# Mutating a nanobody against sulfide dehydrogenase

The target is sulfide dehydrogenase from Gammaproteobacteria, or possibly one domain of it: MRMIFTLAACAGLMSGPILADELFNQGKDVFQQLAQPSCSICHTLNDAGSSGEIGPKLDDLKPTAEQVANAVTGGVGIMPAFEETLSAEQIKAVAHYVSTASRQ

The starting binder is a nanobody of 116 residues: QLQLVESGGGLVQAGGSLRLSCTASGSTIFMGWFRQGPGKEREFVAVIWIANGNTYYVDSVKGRFTISRDNAKNTLYLQMNSLKSEDTAVYYCAAVSTANPTSLYWGKGTRVTVSS

The site combines the target's nonpolar Pro37, Ile41, Ile54, Ile78 and Pro80 with polar neighbours such as Gln33, Gln36 and Ser38. Gln33 and Ile41 lie in helices, and the others in loops. Numbering runs sequentially along each chain, without an antibody scheme.

All structures and binding outcomes here are computed predictions, not measurements. Each step makes one mutation in the working design, meaning the best binder so far, and is compared with it.

## Step 1: leucine 104 to phenylalanine

What would you expect from changing leucine 104 to phenylalanine? Expect weaker binding, according to the prediction.

Leu104, in the binder's third binding loop (CDR3), rests against the target's Ile41. Phenylalanine is also hydrophobic, but larger and flatter. The variant has no reliable modelled placement on the target, so its contacts cannot explain the loss. The starting sequence remains the working design.

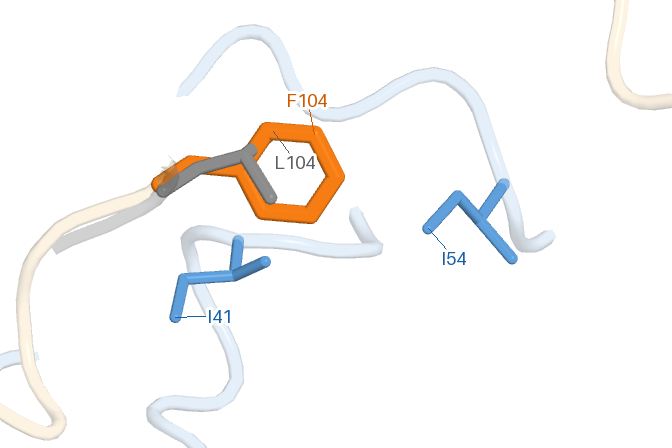
Leucine 104 to phenylalanine, with the old side chain in gray, the new one in orange and the target's Ile41 and Ile54 in blue. The close-ups each come from a single predicted structure, whose polar contacts are dashed; only those that persist from model to model count as bonds in the text.

## Step 2: tryptophan 49 to valine

Is tryptophan 49 to valine an upgrade over the working design? No, it is a predicted downgrade, and it is dropped.

Trp49, in the binder's CDR2, lies against the target's Pro37 and Pro80 and hydrogen-bonds to the backbone of Ile78. Valine has neither a broad ring nor a side-chain donor. That may be the cost, though the variant gives no dependable structure to check.

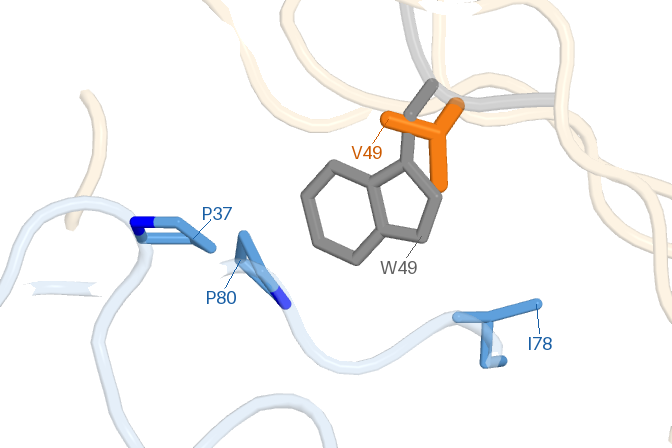
Tryptophan 49 to valine, beside the target's Pro37, Ile78 and Pro80.

## Step 3: proline 101 to glutamine

Would proline 101 to glutamine set this binder back? No, it is a large predicted advance.

In CDR3, Pro101 touches the target's Gln36 and makes a backbone-to-backbone hydrogen bond with Ser38. Glutamine keeps both and also reaches the target's Pro37. Its longer side chain, or the release of proline's backbone constraint, may let the loop fit better. Gln101 joins the working design.

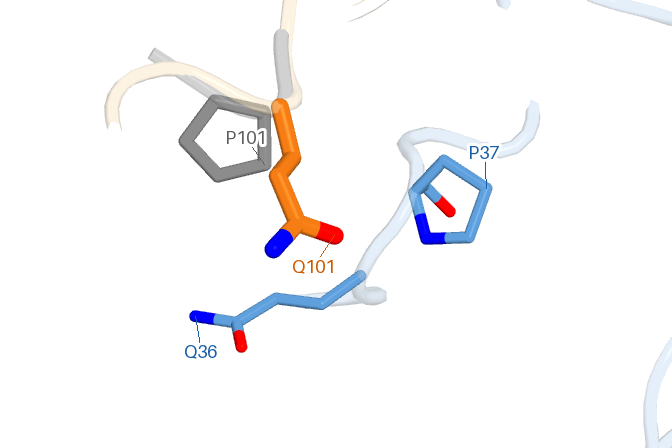
Proline 101 to glutamine, beside the target's Gln36 and Pro37.

## Step 4: threonine 102 to alanine

Does threonine 102 to alanine push affinity up or down? Down, and sharply, in the prediction.

The binder's Thr102, also in CDR3, sits against the target's Ser38. Alanine removes its hydroxyl and a methyl group, perhaps leaving too little to meet this polar edge of the site. No trustworthy complex emerges, and threonine stays.

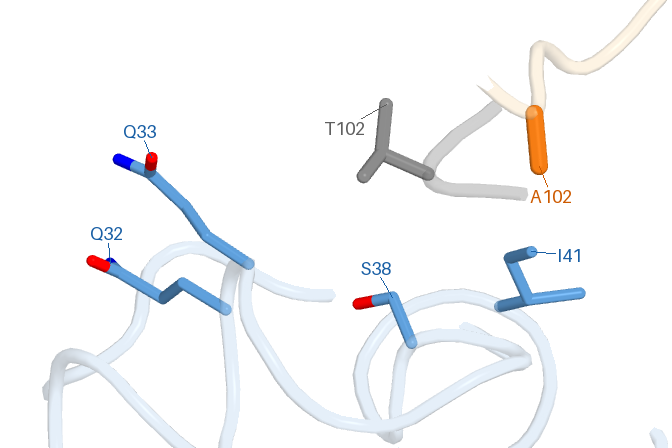
Threonine 102 to alanine, overlaid on the earlier pose, near the target's Gln33, Ser38 and Ile41.

## Step 5: tyrosine 56 to asparagine

Is tyrosine 56 to asparagine neutral for binding? No, it is predicted to be highly detrimental.

Tyr56, at the far edge of the binder's CDR2, leans on the target's Ile78. The shorter, polar asparagine only grazes the target's Gly75 and Met79. The binder shifts, and its Phe34 and Trp49 lose their packing with the target's Ile54 and Ile78, respectively. The ring seems to help hold the binder's orientation, and it is kept.

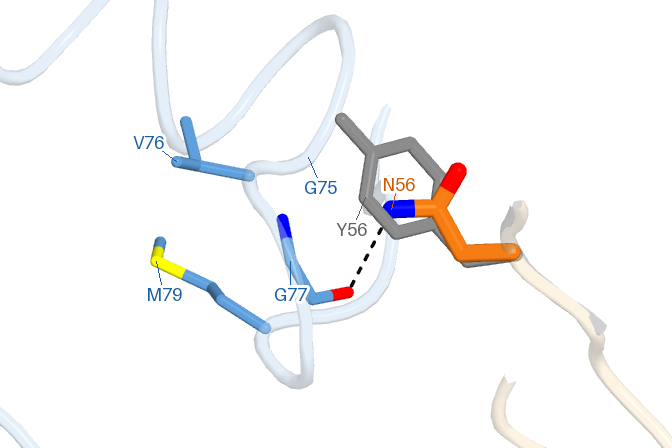
Tyrosine 56 to asparagine, with the old binder overlaid on the new pose, near the target's Gly75, Gly77 and Met79.

## Step 6: tryptophan 49 to phenylalanine

What should happen on changing tryptophan 49 to phenylalanine? Expect much weaker binding.

In the working design, Trp49 covers the target's Pro37, Ile78 and Pro80. Phenylalanine still meets the last two, but loses Pro37 and the hydrogen bond to the Ile78 backbone. The binder's Gln101 also parts from Pro37. An aromatic ring alone appears insufficient, so tryptophan stays.

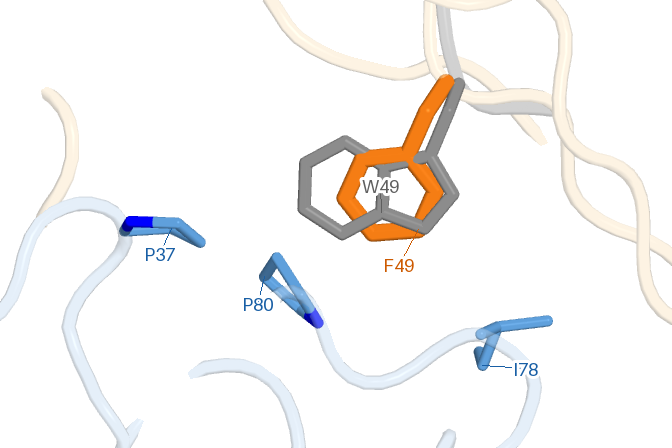
Tryptophan 49 to phenylalanine, with the target's Pro37, Ile78 and Pro80.

## Step 7: valine 96 to tyrosine

Does valine 96 to tyrosine improve on the working design? No, it is a severe downgrade in computed binding.

Val96, early in CDR3, makes a compact hydrophobic contact with the target's Ile41. Tyrosine's long ring may crowd that spot, but the variant's placement is too uncertain to show a clash. Valine is retained.

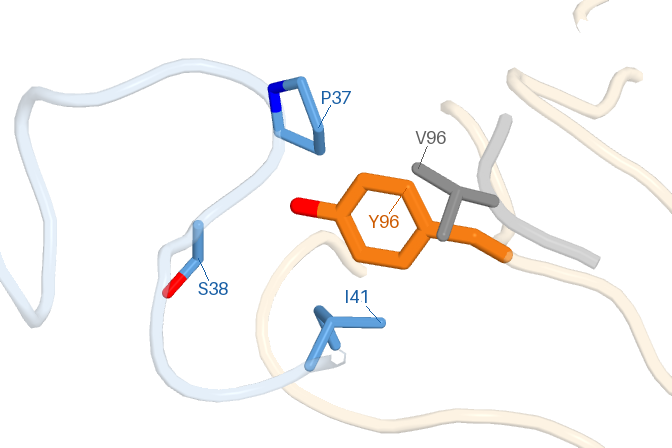
Valine 96 to tyrosine, near the target's Pro37, Ser38 and Ile41.

## Step 8: tryptophan 49 to isoleucine

Would tryptophan 49 to isoleucine be a move backward? Yes, predicted binding worsens greatly.

Isoleucine is hydrophobic, but it cannot offer the target's prolines a flat face or donate a hydrogen bond to the Ile78 backbone. As with valine here, no convincing bound arrangement is found. Nonpolar character alone seems inadequate, and the mutation is discarded.

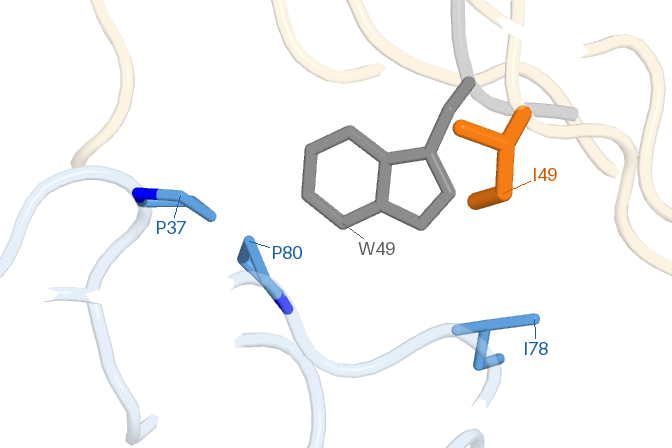
Tryptophan 49 to isoleucine, beside the target's Pro37, Ile78 and Pro80.

## Step 9: threonine 102 to histidine

Which way does threonine 102 to histidine move affinity? Down, the model says.

Histidine trades threonine's contact with the target's Ser38 for one with the helical Gln33. Its polar ring is a plausible partner for glutamine, yet the exchange apparently does not repay the lost fit at Ser38. The working design is unchanged.

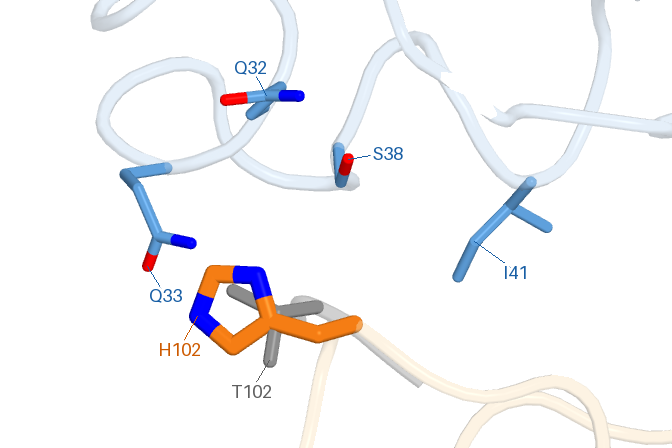
Threonine 102 to histidine, near the target's Gln32, Gln33 and Ser38.

## Step 10: tryptophan 49 to glycine

Is tryptophan 49 to glycine a neutral change? No, it harms predicted binding and is set aside.

With no side chain, position 49 loses the target's prolines and the hydrogen bond, and only brushes Ile78. The binder's Phe30 moves from the target's Ile41 and Ile54 to Ile78 and Pro80, while the binder's Val47 picks up Ile54. This partial refilling may explain why glycine costs less than phenylalanine or isoleucine.

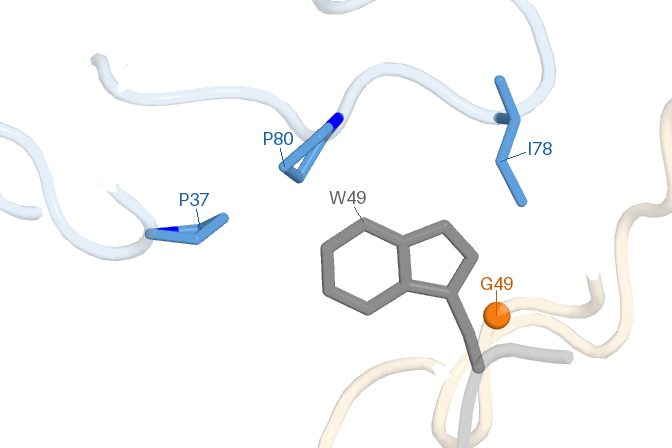
Tryptophan 49 to glycine, with the target's Pro37, Ile78 and Pro80.

## Step 11: threonine 102 to asparagine

What would you expect of threonine 102 to asparagine? Weaker binding is the prediction.

Asparagine keeps the contact with the target's Ser38 and adds a hydrogen bond to Gln33, so the contacts do not explain the loss. In general, a new hydrogen bond need not help, because both partners give up bonds to water to form it. Threonine stays.

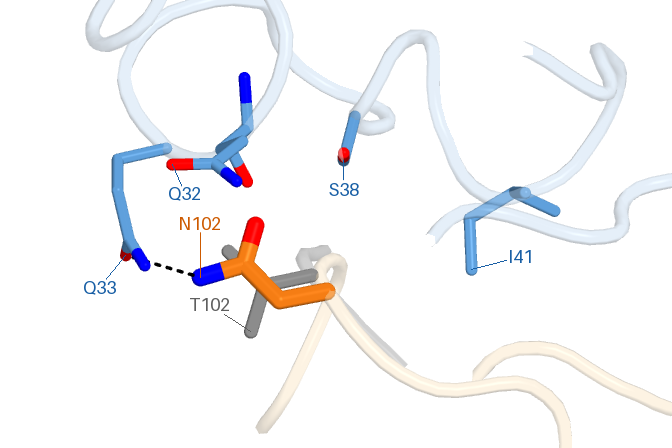
Threonine 102 to asparagine, beside the target's Gln32, Gln33 and Ser38.

## Step 12: leucine 104 to phenylalanine

With Gln101 in place, is leucine 104 to phenylalanine an upgrade? Yes, modelled binding improves, and Phe104 joins the working design.

By now Leu104 scarcely reaches the target's Ile41, whereas the larger ring meets both Ile41 and Ile54, suitably nonpolar partners. The binder's Val47 gains Ile54 too, and its Phe30 exchanges the target's Pro37 for Cys42.

The same mutation loses in step 1, where the only difference is Pro101. Its value therefore depends on the rest of CDR3, perhaps because glutamine lets the loop make room for the ring.

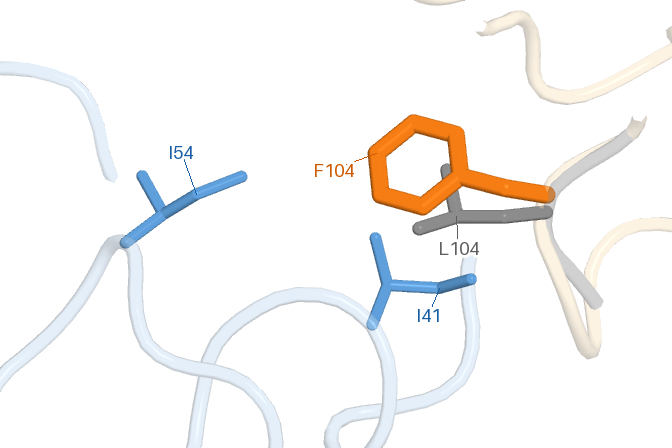
Leucine 104 to phenylalanine, with the target's Ile41 and Ile54.

## Step 13: asparagine 54 to tyrosine

Would changing the binder's asparagine 54 to tyrosine be a setback? Yes, computed binding falls steeply.

Asn54, in CDR2, only skims the target's Ile78. Tyrosine reaches the target's Pro80 and hydrogen-bonds to the Gly77 backbone. Elsewhere, however, the binder's Phe30 loses the target's Ile41 and Cys42, and its Val47 loses the target's Ile54. The local gains seem to come at the expense of hydrophobic packing, so asparagine is kept.

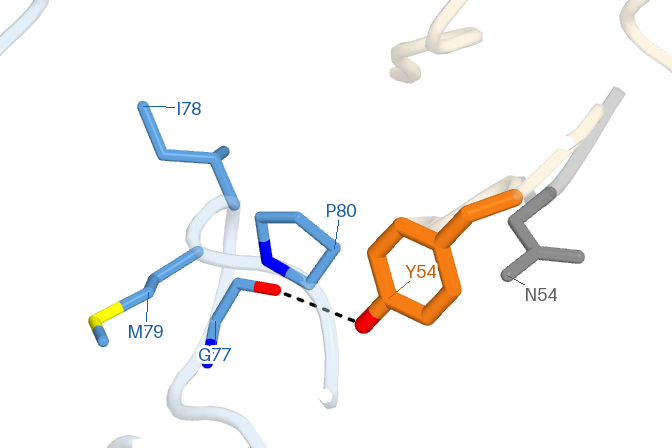
Asparagine 54 to tyrosine, with the old binder overlaid on the new pose, near the target's Gly77, Ile78 and Pro80.

## Step 14: phenylalanine 30 to tryptophan

In your view, does phenylalanine 30 to tryptophan raise or lower affinity? It lowers predicted affinity by a wide margin.

Phe30, in the binder's CDR1, nestles against the target's Ile41, Cys42 and Ile54. Tryptophan may be too bulky for a patch shared with the binder's Phe104, though there is no reliable structure to confirm this. The mutation is dropped.

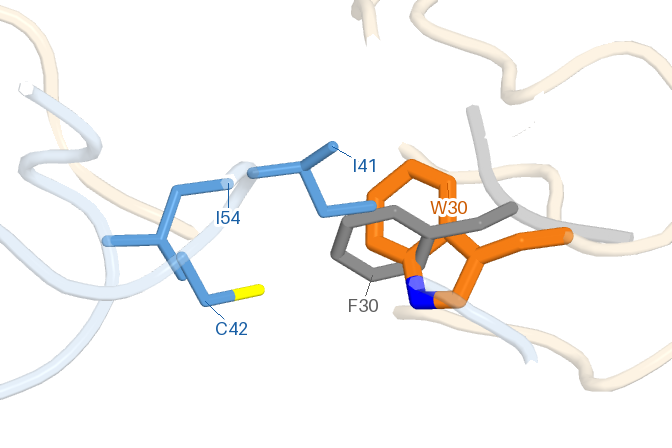
Phenylalanine 30 to tryptophan, beside the target's Ile41, Cys42 and Ile54.

## Step 15: tryptophan 49 to phenylalanine

With Phe104 in place, is tryptophan 49 to phenylalanine neutral? No, it is strongly detrimental in the model.

Phenylalanine still touches the target's Ile78 but loses both prolines and the hydrogen bond. The binder's Phe30 gains the target's Pro37 while leaving Cys42 and Ile54, and its Phe104 also leaves Ile54. Trp49 appears to support packing beyond its own contacts, and it stays.

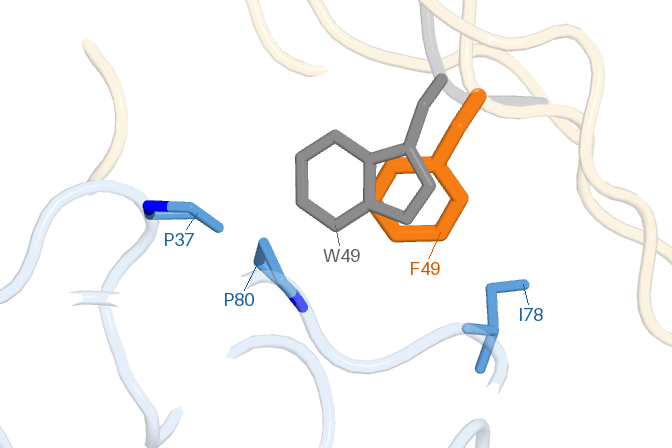
Tryptophan 49 to phenylalanine, near the target's Pro37, Ile78 and Pro80.

## Step 16: threonine 102 to methionine

What do you anticipate from threonine 102 to methionine? Expect far weaker binding.

A long, flexible, nonpolar side chain replaces a short polar one beside the target's Ser38. Both size and chemistry may be mismatched, but the complex is too uncertain to read new contacts from. Threonine is retained.

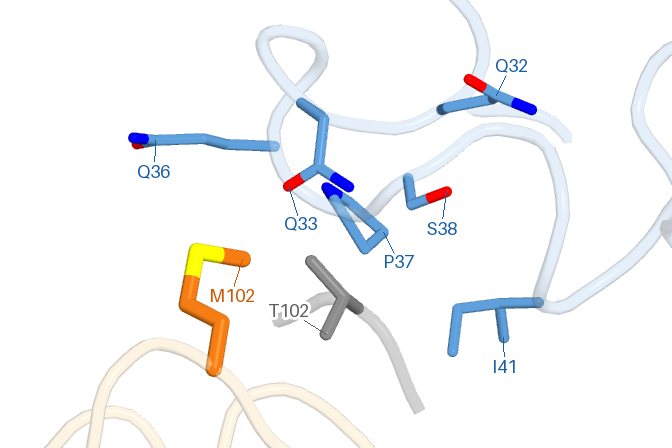
Threonine 102 to methionine, overlaid on the earlier pose, near the target's Gln33, Gln36 and Ser38.

## Step 17: threonine 102 to tyrosine

Is threonine 102 to tyrosine an upgrade over the working design? No, it is a large predicted downgrade and is not carried forward.

Tyrosine keeps a hydroxyl but holds it at the end of a rigid ring, and no credible binding position results. Since smaller, larger and other polar replacements all lose, threonine's compact, branched shape may be what suits the target's Ser38.

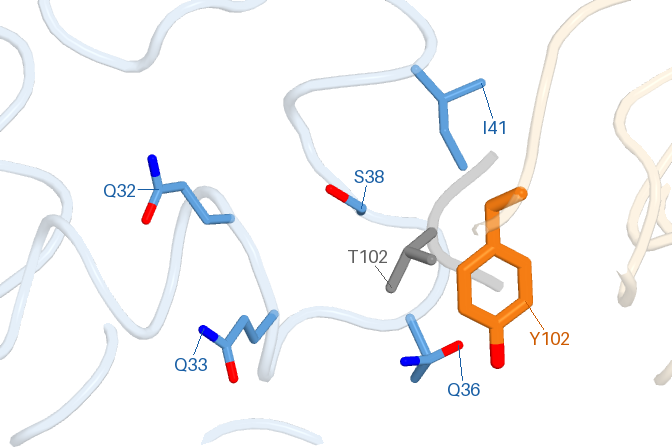
Threonine 102 to tyrosine, beside the target's Gln33, Gln36 and Ser38.

## Step 18: phenylalanine 30 to leucine

Would phenylalanine 30 to leucine take the binder backward? No, predicted binding improves, and Leu30 joins the working design.

Where Phe30 presses on the target's Ile41, Cys42 and Ile54, leucine only lightly touches the two isoleucines. These thinner contacts do not explain the gain. Given the loss with tryptophan, one possibility is that a smaller hydrophobic side chain eases crowding near the binder's Phe104.

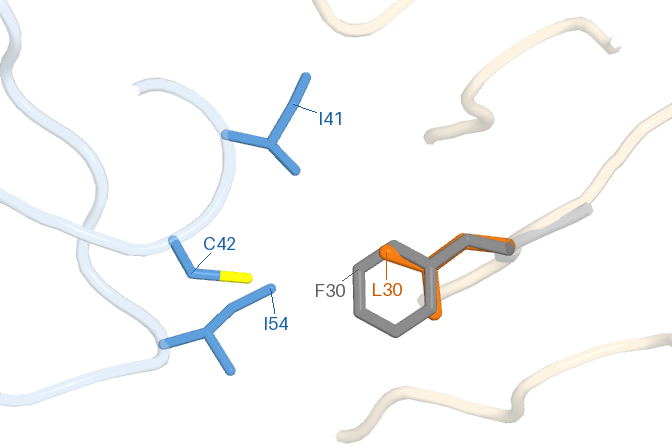
Phenylalanine 30 to leucine, with the target's Ile41, Cys42 and Ile54.

## The final design

The best design carries proline 101 to glutamine, leucine 104 to phenylalanine and phenylalanine 30 to leucine. It is predicted to bind far better than the start, and its interface is modelled with confidence.

Its sequence is: QLQLVESGGGLVQAGGSLRLSCTASGSTILMGWFRQGPGKEREFVAVIWIANGNTYYVDSVKGRFTISRDNAKNTLYLQMNSLKSEDTAVYYCAAVSTANQTSFYWGKGTRVTVSS

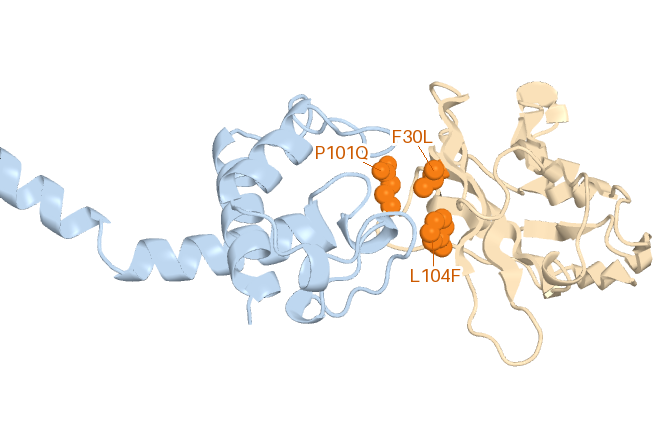
The whole final complex, with the target in pale blue, the binder in pale orange and the mutated side chains as orange spheres.

## What this target wants from a binder

The predictions favor tryptophan at binder position 49, spanning the target's Pro37, Ile78 and Pro80 and hydrogen-bonding to the Ile78 backbone. Nearby, the binder's Tyr56 covers the target's Ile54 and Ile78. Its Phe44 and Val47 also meet Ile54, though neither is varied here.

Around the target's Ile41 and Ile54, they favor hydrophobic side chains of balanced size: valine at binder position 96, leucine at 30, and phenylalanine at 104 once Gln101 is present. Along the target's Pro37 and Ser38, they favor glutamine at 101, with its backbone hydrogen bond to Ser38, and threonine at 102.

They argue against replacing the binder's Trp49 or Thr102, shrinking Tyr56 to asparagine, or adding aromatic bulk at binder positions 30, 54 and 96, even where a larger side chain makes new contacts of its own.